A binder to this site on the HesB-like protein from Bacilli faced a mixed chemical problem. Aromatic and aliphatic side chains on a helix and several strands lay among acidic and basic ones, so nonpolar surface had to be covered without stranding charges or backbone groups that water would otherwise satisfy.

Target sequence: MKFSVTSEAAQWFIKELDLKPGGAVKIFTKIYGGIPTVYPSFFLGIAPGNKDDESTAKTVVDDITFYIESGNEWIVDNHDLTVEYNGQDVDYRFSD

Starting binder, a 124-residue nanobody: QVQLVESGGGLVQAGGSLRLSCAASRRAFRIRISAWFRQAPGKEREFVAKITARLLVTTYGDSVKGRFTISRDNAEYLVYLQMDSLKPEDTAVYYCAATEYYFFGNPPEGYLYWGQGTQVTVSS

In silico complex, binder last:
Amino acid sequence: MKFSVTSEAAQWFIKELDLKPGGAVKIFTKIYGGIPTVYPSFFLGIAPGNKDDESTAKTVVDDITFYIESGNEWIVDNHDLTVEYNGQDVDYRFSD
Amino acid sequence: QVQLVESGGGLVQAGGSLRLSCAASRRAFRIRISAWFRQAPGKEREFVAKITARLLVTTYGDSVKGRFTISRDNAEYLVYLQMDSLKPEDTAVYYCAATEYYFFGNPPEGYLYWGQGTQVTVSS
Repeated sequence: MKFSVTSEAAQWFIKELDLKPGGAVKIFTKIYGGIPTVYPSFFLGIAPGNKDDESTAKTVVDDITFYIESGNEWIVDNHDLTVEYNGQDVDYRFSD
Repeated sequence: QVQLVESGGGLVQAGGSLRLSCAASRRAFRIRISAWFRQAPGKEREFVAKITARLLVTTYGDSVKGRFTISRDNAEYLVYLQMDSLKPEDTAVYYCAATEYYFFGNPPEGYLYWGQGTQVTVSS
């Protein structure tokens, strides 16, 4: 499955997260409110990562490694994930 | 652990203005998103506004867009909500919220830290 980050989104993250060349960004799923009460419902979190982390869903854009955290790659098993910039903010979309 | 304390609530007449403040305790430098939510009696908690820590990207709930402004003072770790053109339906307890990671959307479940709230009452 395809995991993509546009160059515009990568530049947004470089600035917002104060990333250096060779830095990394991880994408992960998060259970609601830190309380384990939500069964199928997740949302996507984004944080600075470590380029040496193992993942089956990685891409390098503008010298930043973007990856889906190990154990969360299932989100792209049946769908492509694109992280993009809309001129004001970053957003994501799933597609088939 | 970050503690958040709201201030600036009170009684104001319709058409008036208030400015809410949210002060963060230690480790505020870890905060990536700050937000305001509100809850009127008998209603669910409603998203009001959020702001990101570095680029200061803002998002507003539809009911407050154009009337409220969220802002951030990174040097003092303060987040503000300027509320103009207040209406009686803005009456609620206003909560400051924050989290240490970026996430998409406005679910209250994305926020790790919550203040105790400050009452805003708008009389007609």

Residues were numbered sequentially along each chain rather than by an antibody convention. Every structure, and every verdict on whether binding rose, fell or held, came from computation rather than measurement. Each candidate was built from, and compared with, the best design up to that point, called the working design.

## Candidate 1: Y102H

In the binder's CDR3, Y102 lay against target W12, I46 and V90, hydrogen-bonded to D89 and paired its backbone with I46. Its replacement by histidine was notable for severely impairing predicted binding. No reliable bound arrangement emerged, perhaps because the polar imidazole suited these largely nonpolar neighbours poorly. The tyrosine stayed.

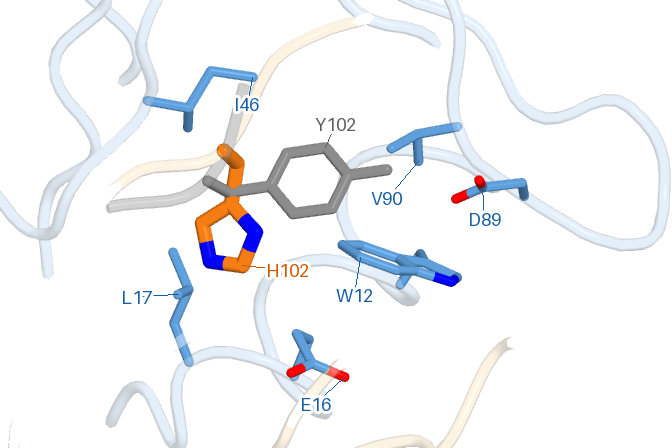
Y102H overlaid on the earlier pose near W12, I46, D89 and V90, with the old side chain gray, the new one orange and target residues blue. Each close-up shows one of several predicted models, with close polar atoms joined by dashes; the discussion ignores those that don't recur across predictions.

## Candidate 2: F103T

The adjacent binder residue, F103, rested on target F43. Applied to the working design, F103T disfavored binding in the model and was dropped. Threonine still touched F43, and binder Y101 gained G45, but Y102 lost I46. A small polar side chain probably covered F43 less well than a ring did.

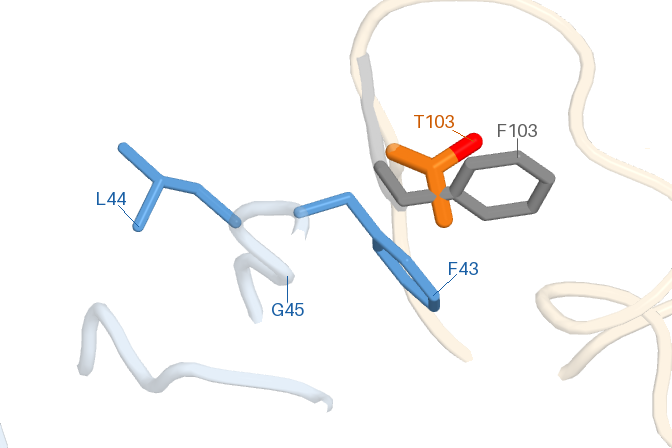
F103T beside target F43, L44 and G45.

## Candidate 3: L55F

L55, in CDR2, fitted against target W12, K15 and E16, and formed a backbone hydrogen bond to E16. Taken on its own, L55F appeared to disfavor predicted binding strongly and was rejected. The complex could not be modelled with confidence, possibly because a rigid ring fitted the helix surface less well than branched leucine.

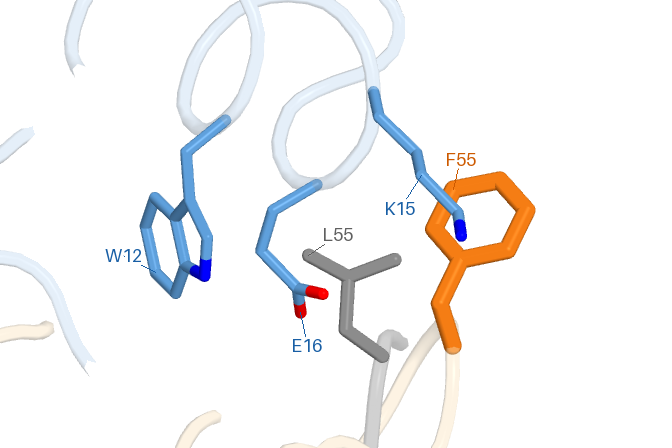
L55F beside target W12, K15 and E16.

## Candidate 4: V57P

Binder V57, which contacted target W12 and D89, was changed to proline. The computed outcome was a steep decline, with no dependable pose, so valine remained. Proline lacks an amide hydrogen and restricts the backbone, which may have distorted CDR2.

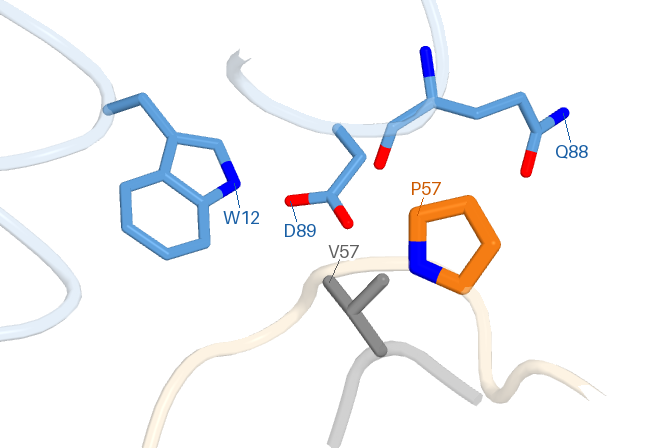
V57P overlaid on the earlier pose near target W12, Q88 and D89.

## Candidate 5: Y101L

Y101 of CDR3 spanned target F28, K30 and F43. The Y101L variant was predicted to be a much worse binder than the working design and was discarded. Its placement was uncertain; leucine presumably lacked the broad, flat face needed to lie against the phenylalanines and the lysine chain.

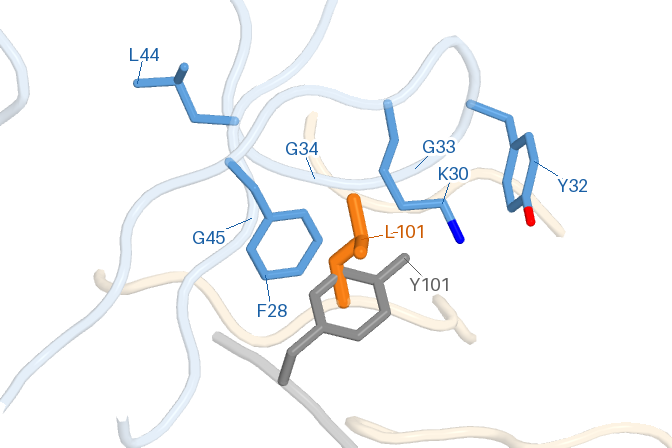
Y101L near target F28, K30, Y32 and G45.

## Candidate 6: F104W

F104 of CDR3 sat among target L44, I46, V90, D91 and Y92. Its replacement by tryptophan was notable for improving predicted binding. W104 kept those neighbours, reached F13 and V83, paired its backbone with L44 and hydrogen-bonded to the backbone of V90, while binder Y102 also gained F13. The larger indole probably filled the pocket more completely, and it offered an NH donor that phenylalanine lacks. This candidate became the working design.

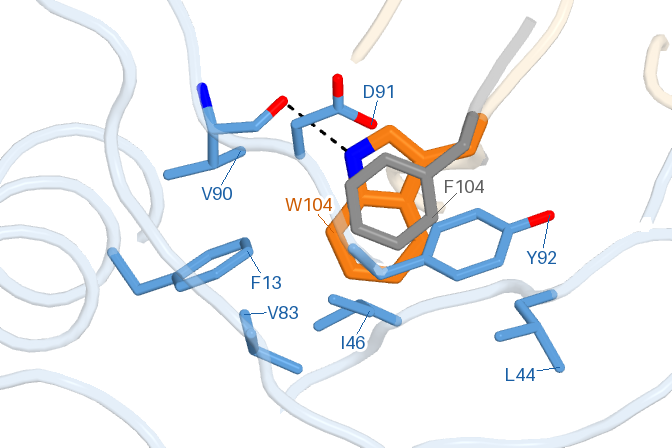
F104W among target F13, L44, I46, V83, V90 and Y92.

## Candidate 7: G110R

G110 of CDR3 only grazed target F43. Applied to the working design, G110R heavily disfavored computed binding and was set aside. No credible complex was obtained. Arginine may have crowded the interface or brought its charge too near target K30, or the loop may have needed glycine's flexibility.

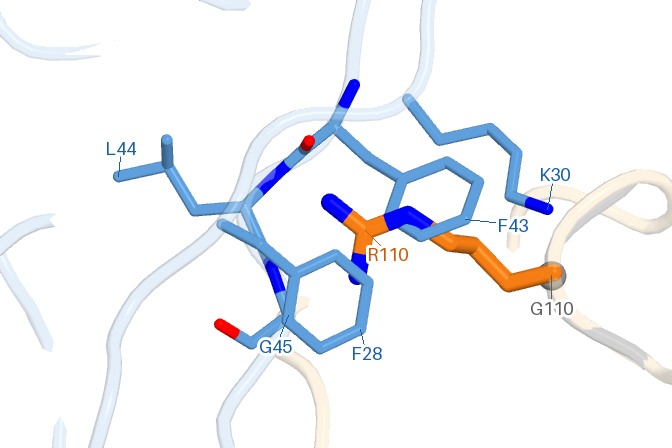
G110R overlaid on the earlier pose near target F28, K30 and F43.

## Candidate 8: L55Y

Binder L55, still against target W12, K15 and E16, was next replaced by tyrosine. By itself, L55Y appeared highly unfavorable to predicted binding, and leucine was retained. As with phenylalanine, the pose was unresolved, suggesting that ring bulk, more than the hydroxyl, was the difficulty.

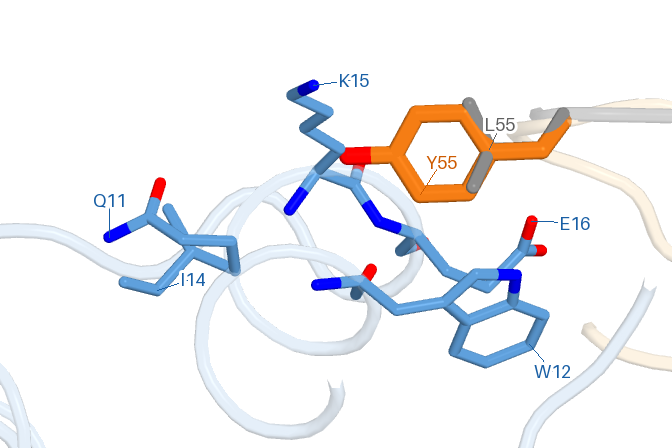
L55Y overlaid on the earlier pose near target W12, K15 and E16.

## Candidate 9: Y102L

Binder Y102, now touching target W12, F13, I46 and V90 and hydrogen-bonded to D89, was changed to leucine. The computed outcome was an improvement. L102 gave up V90 and D89, kept W12, F13 and the backbone pairing with I46, and gained E16 and L17; binder R32 also reached P48. Considered alongside histidine, this suggested that nonpolar fit against the helix mattered more than aromaticity or the bond to D89. Y102L joined F104W in the working design.

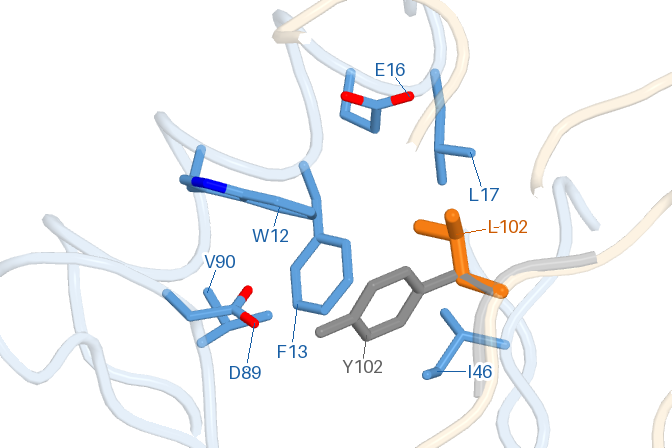
Y102L among target W12, F13, E16, L17 and I46.

## Candidate 10: A53D

A53 of CDR2 bonded to target E16 through its backbone. The A53D variant was expected to bind far less well than the working design and was abandoned. It had no trustworthy pose, plausibly because the new carboxylate repelled E16.

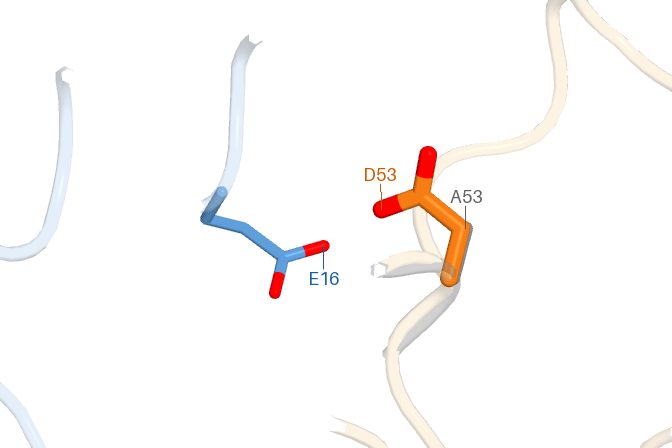
A53D overlaid on the earlier pose beside target E16.

## Candidate 11: L56K, T99S and P108A

Binder L56, in CDR2, brushed target E16, whereas T99 and P108, in CDR3, made no persistent target contact. The combination of L56K, T99S and P108A was notable for improving predicted binding. K56 still only brushed E16, S99 and A108 remained out of steady contact, and binder Y101 gained target G45. These contacts did little to explain the gain, and no single replacement could be credited. All three were carried forward.

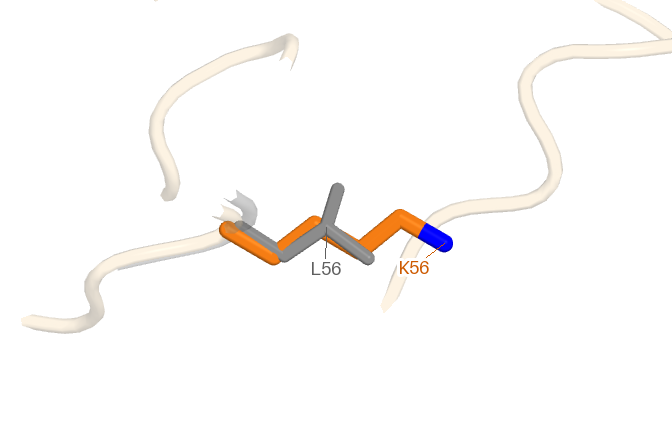
L56K, with no target residue close enough to be drawn.

## Candidate 12: L55Y

With lysine now beside it, binder L55 still contacted target W12, K15 and E16. Applied to this working design, L55Y again disfavored modelled binding sharply, gave no settled pose and was rejected. The altered surroundings had apparently made no room for a ring.

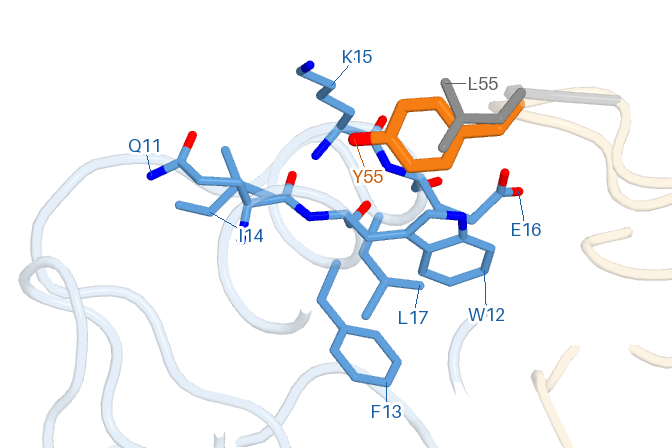
L55Y overlaid on the earlier pose near target W12, F13, K15 and E16.

## Candidate 13: Y101L, F103L and P107H

In CDR3, Y101 covered target F28, K30, F43 and G45, F103 touched F43, and P107 met Y32 and F43. Taken together, Y101L, F103L and P107H appeared to disfavor predicted binding greatly, and none was kept. The binder could not be placed reliably. Y101L alone had been comparably damaging and may have sufficed, so the other replacements could not be judged.

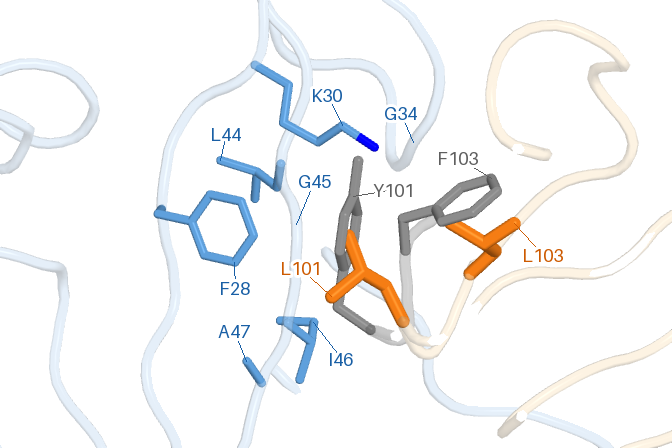
Y101L and F103L near target F28, K30, G45 and I46.

## Candidate 14: Y101M

Binder Y101, lying across target F28, K30, F43 and G45, was changed to methionine. The computed outcome was a decline, and tyrosine stayed. M101 lost G45 but held the other contacts. A flexible chain seemed to imitate the ring better than leucine had, though still imperfectly.

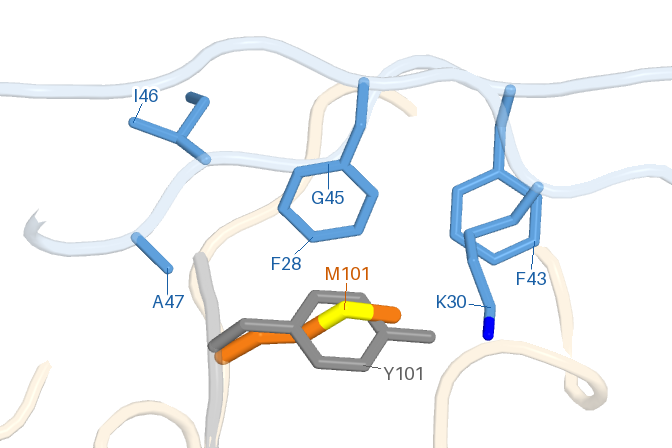
Y101M beside target F28, K30, F43 and G45.

## Candidate 15: A53Y

Binder A53, with its backbone bond to target E16, was replaced by tyrosine. This variant was predicted to bind about as well as the working design and was not adopted. Y53 preserved the bond and added no contact. Since bulk was tolerated, the earlier aspartate had more likely suffered from its charge.

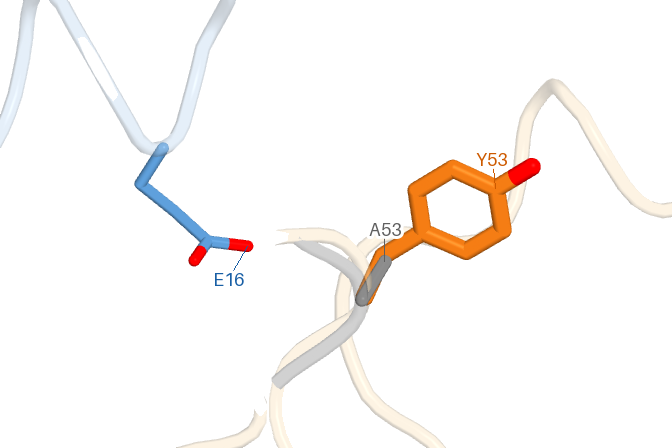
A53Y beside target E16.

## Candidate 16: R32V

R32, in CDR1, leaned on target L17 and P48. R32V was notable for impairing predicted binding, so arginine was kept. V32 merely skimmed E16 and L17, and binder Y101 lost F43. Arginine's long aliphatic stem probably supplied a reach that valine could not.

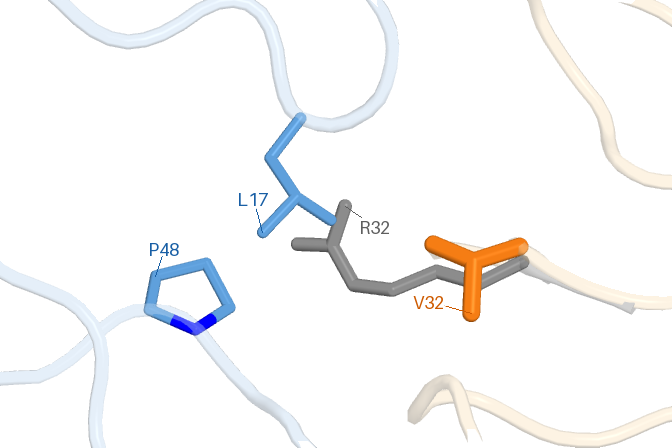
R32V near target L17 and P48.

## Candidate 17: T52V

T52 of CDR2 hydrogen-bonded to target E16. Applied to the working design, T52V was roughly binding-neutral in the model and was not retained. Valine, similar in shape but without a hydroxyl, rested against E16 instead. The bond seemed dispensable, perhaps because backbone groups of CDR2 already held that glutamate.

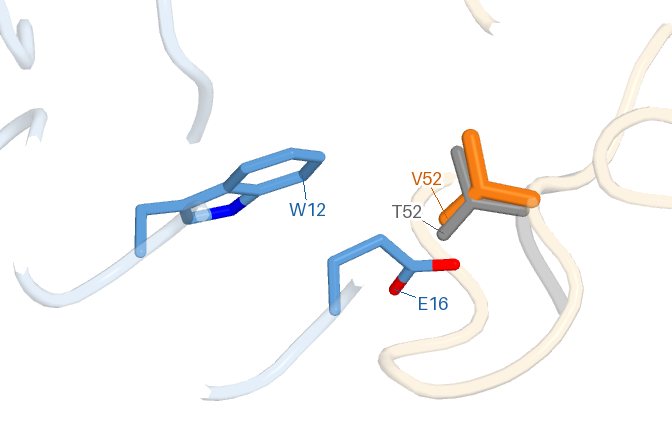
T52V near target W12 and E16.

## Candidate 18: P107M

P107 of CDR3 lay against target Y32 and F43. On its own, P107M appeared to leave predicted binding about the same, and proline remained. Methionine touched the same rings, suggesting that nonpolar contact mattered more here than proline's rigidity.

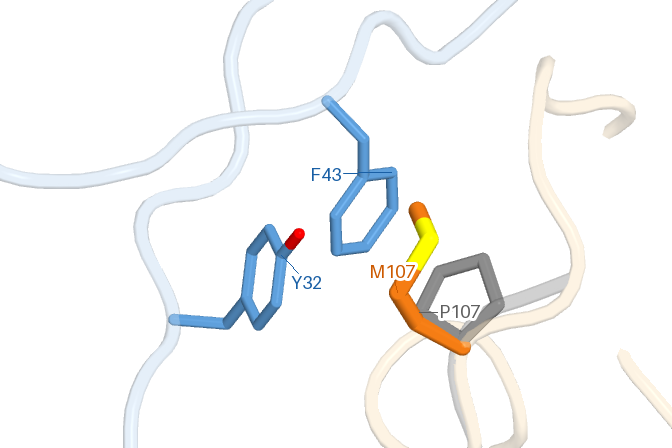
P107M beside target Y32 and F43.

## The final design and the demands of the site

The best design overall was candidate 11, which carried L56K, T99S, Y102L, F104W and P108A. It had a confidently modelled interface and was predicted to bind far better than the starting nanobody.

Final sequence: QVQLVESGGGLVQAGGSLRLSCAASRRAFRIRISAWFRQAPGKEREFVAKITARLKVTTYGDSVKGRFTISRDNAEYLVYLQMDSLKPEDTAVYYCAASEYLFWGNPAEGYLYWGQGTQVTVSS

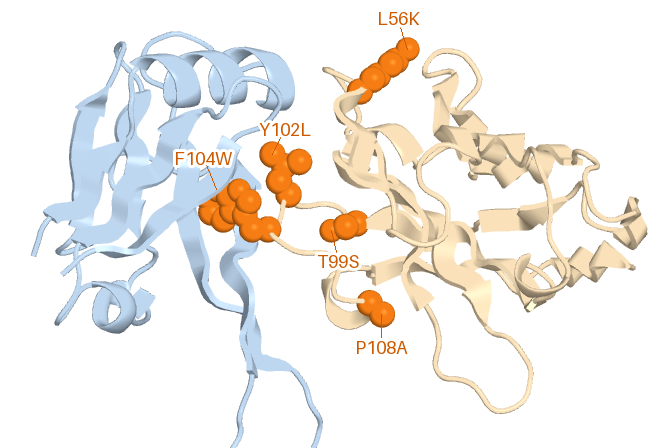
The final complex, with the target pale blue, the binder pale orange and side chains that differ from the start shown as orange spheres.

The predictions favored an interface centred on binder positions 101 to 104: tyrosine at 101 across target F28, K30 and F43, leucine at 102 against the helix, phenylalanine at 103 on F43, and tryptophan at 104 in the pocket around L44, V83, V90 and Y92. Backbone bonds to target L44 and I46 accompanied this packing. In CDR2, they favored leucine at 55 and valine at 57 against W12, in a loop that held E16 through its backbone and paired R54 with target D18. In CDR1, arginine's reach at 32 was preferred to valine.

The predictions tolerated valine at binder position 52, tyrosine at 53 and methionine at 107. They weighed against aromatic rings at 55, an acid at 53, proline at 57, aliphatic substitutes at 101, histidine at 102, threonine at 103 and arginine at 110.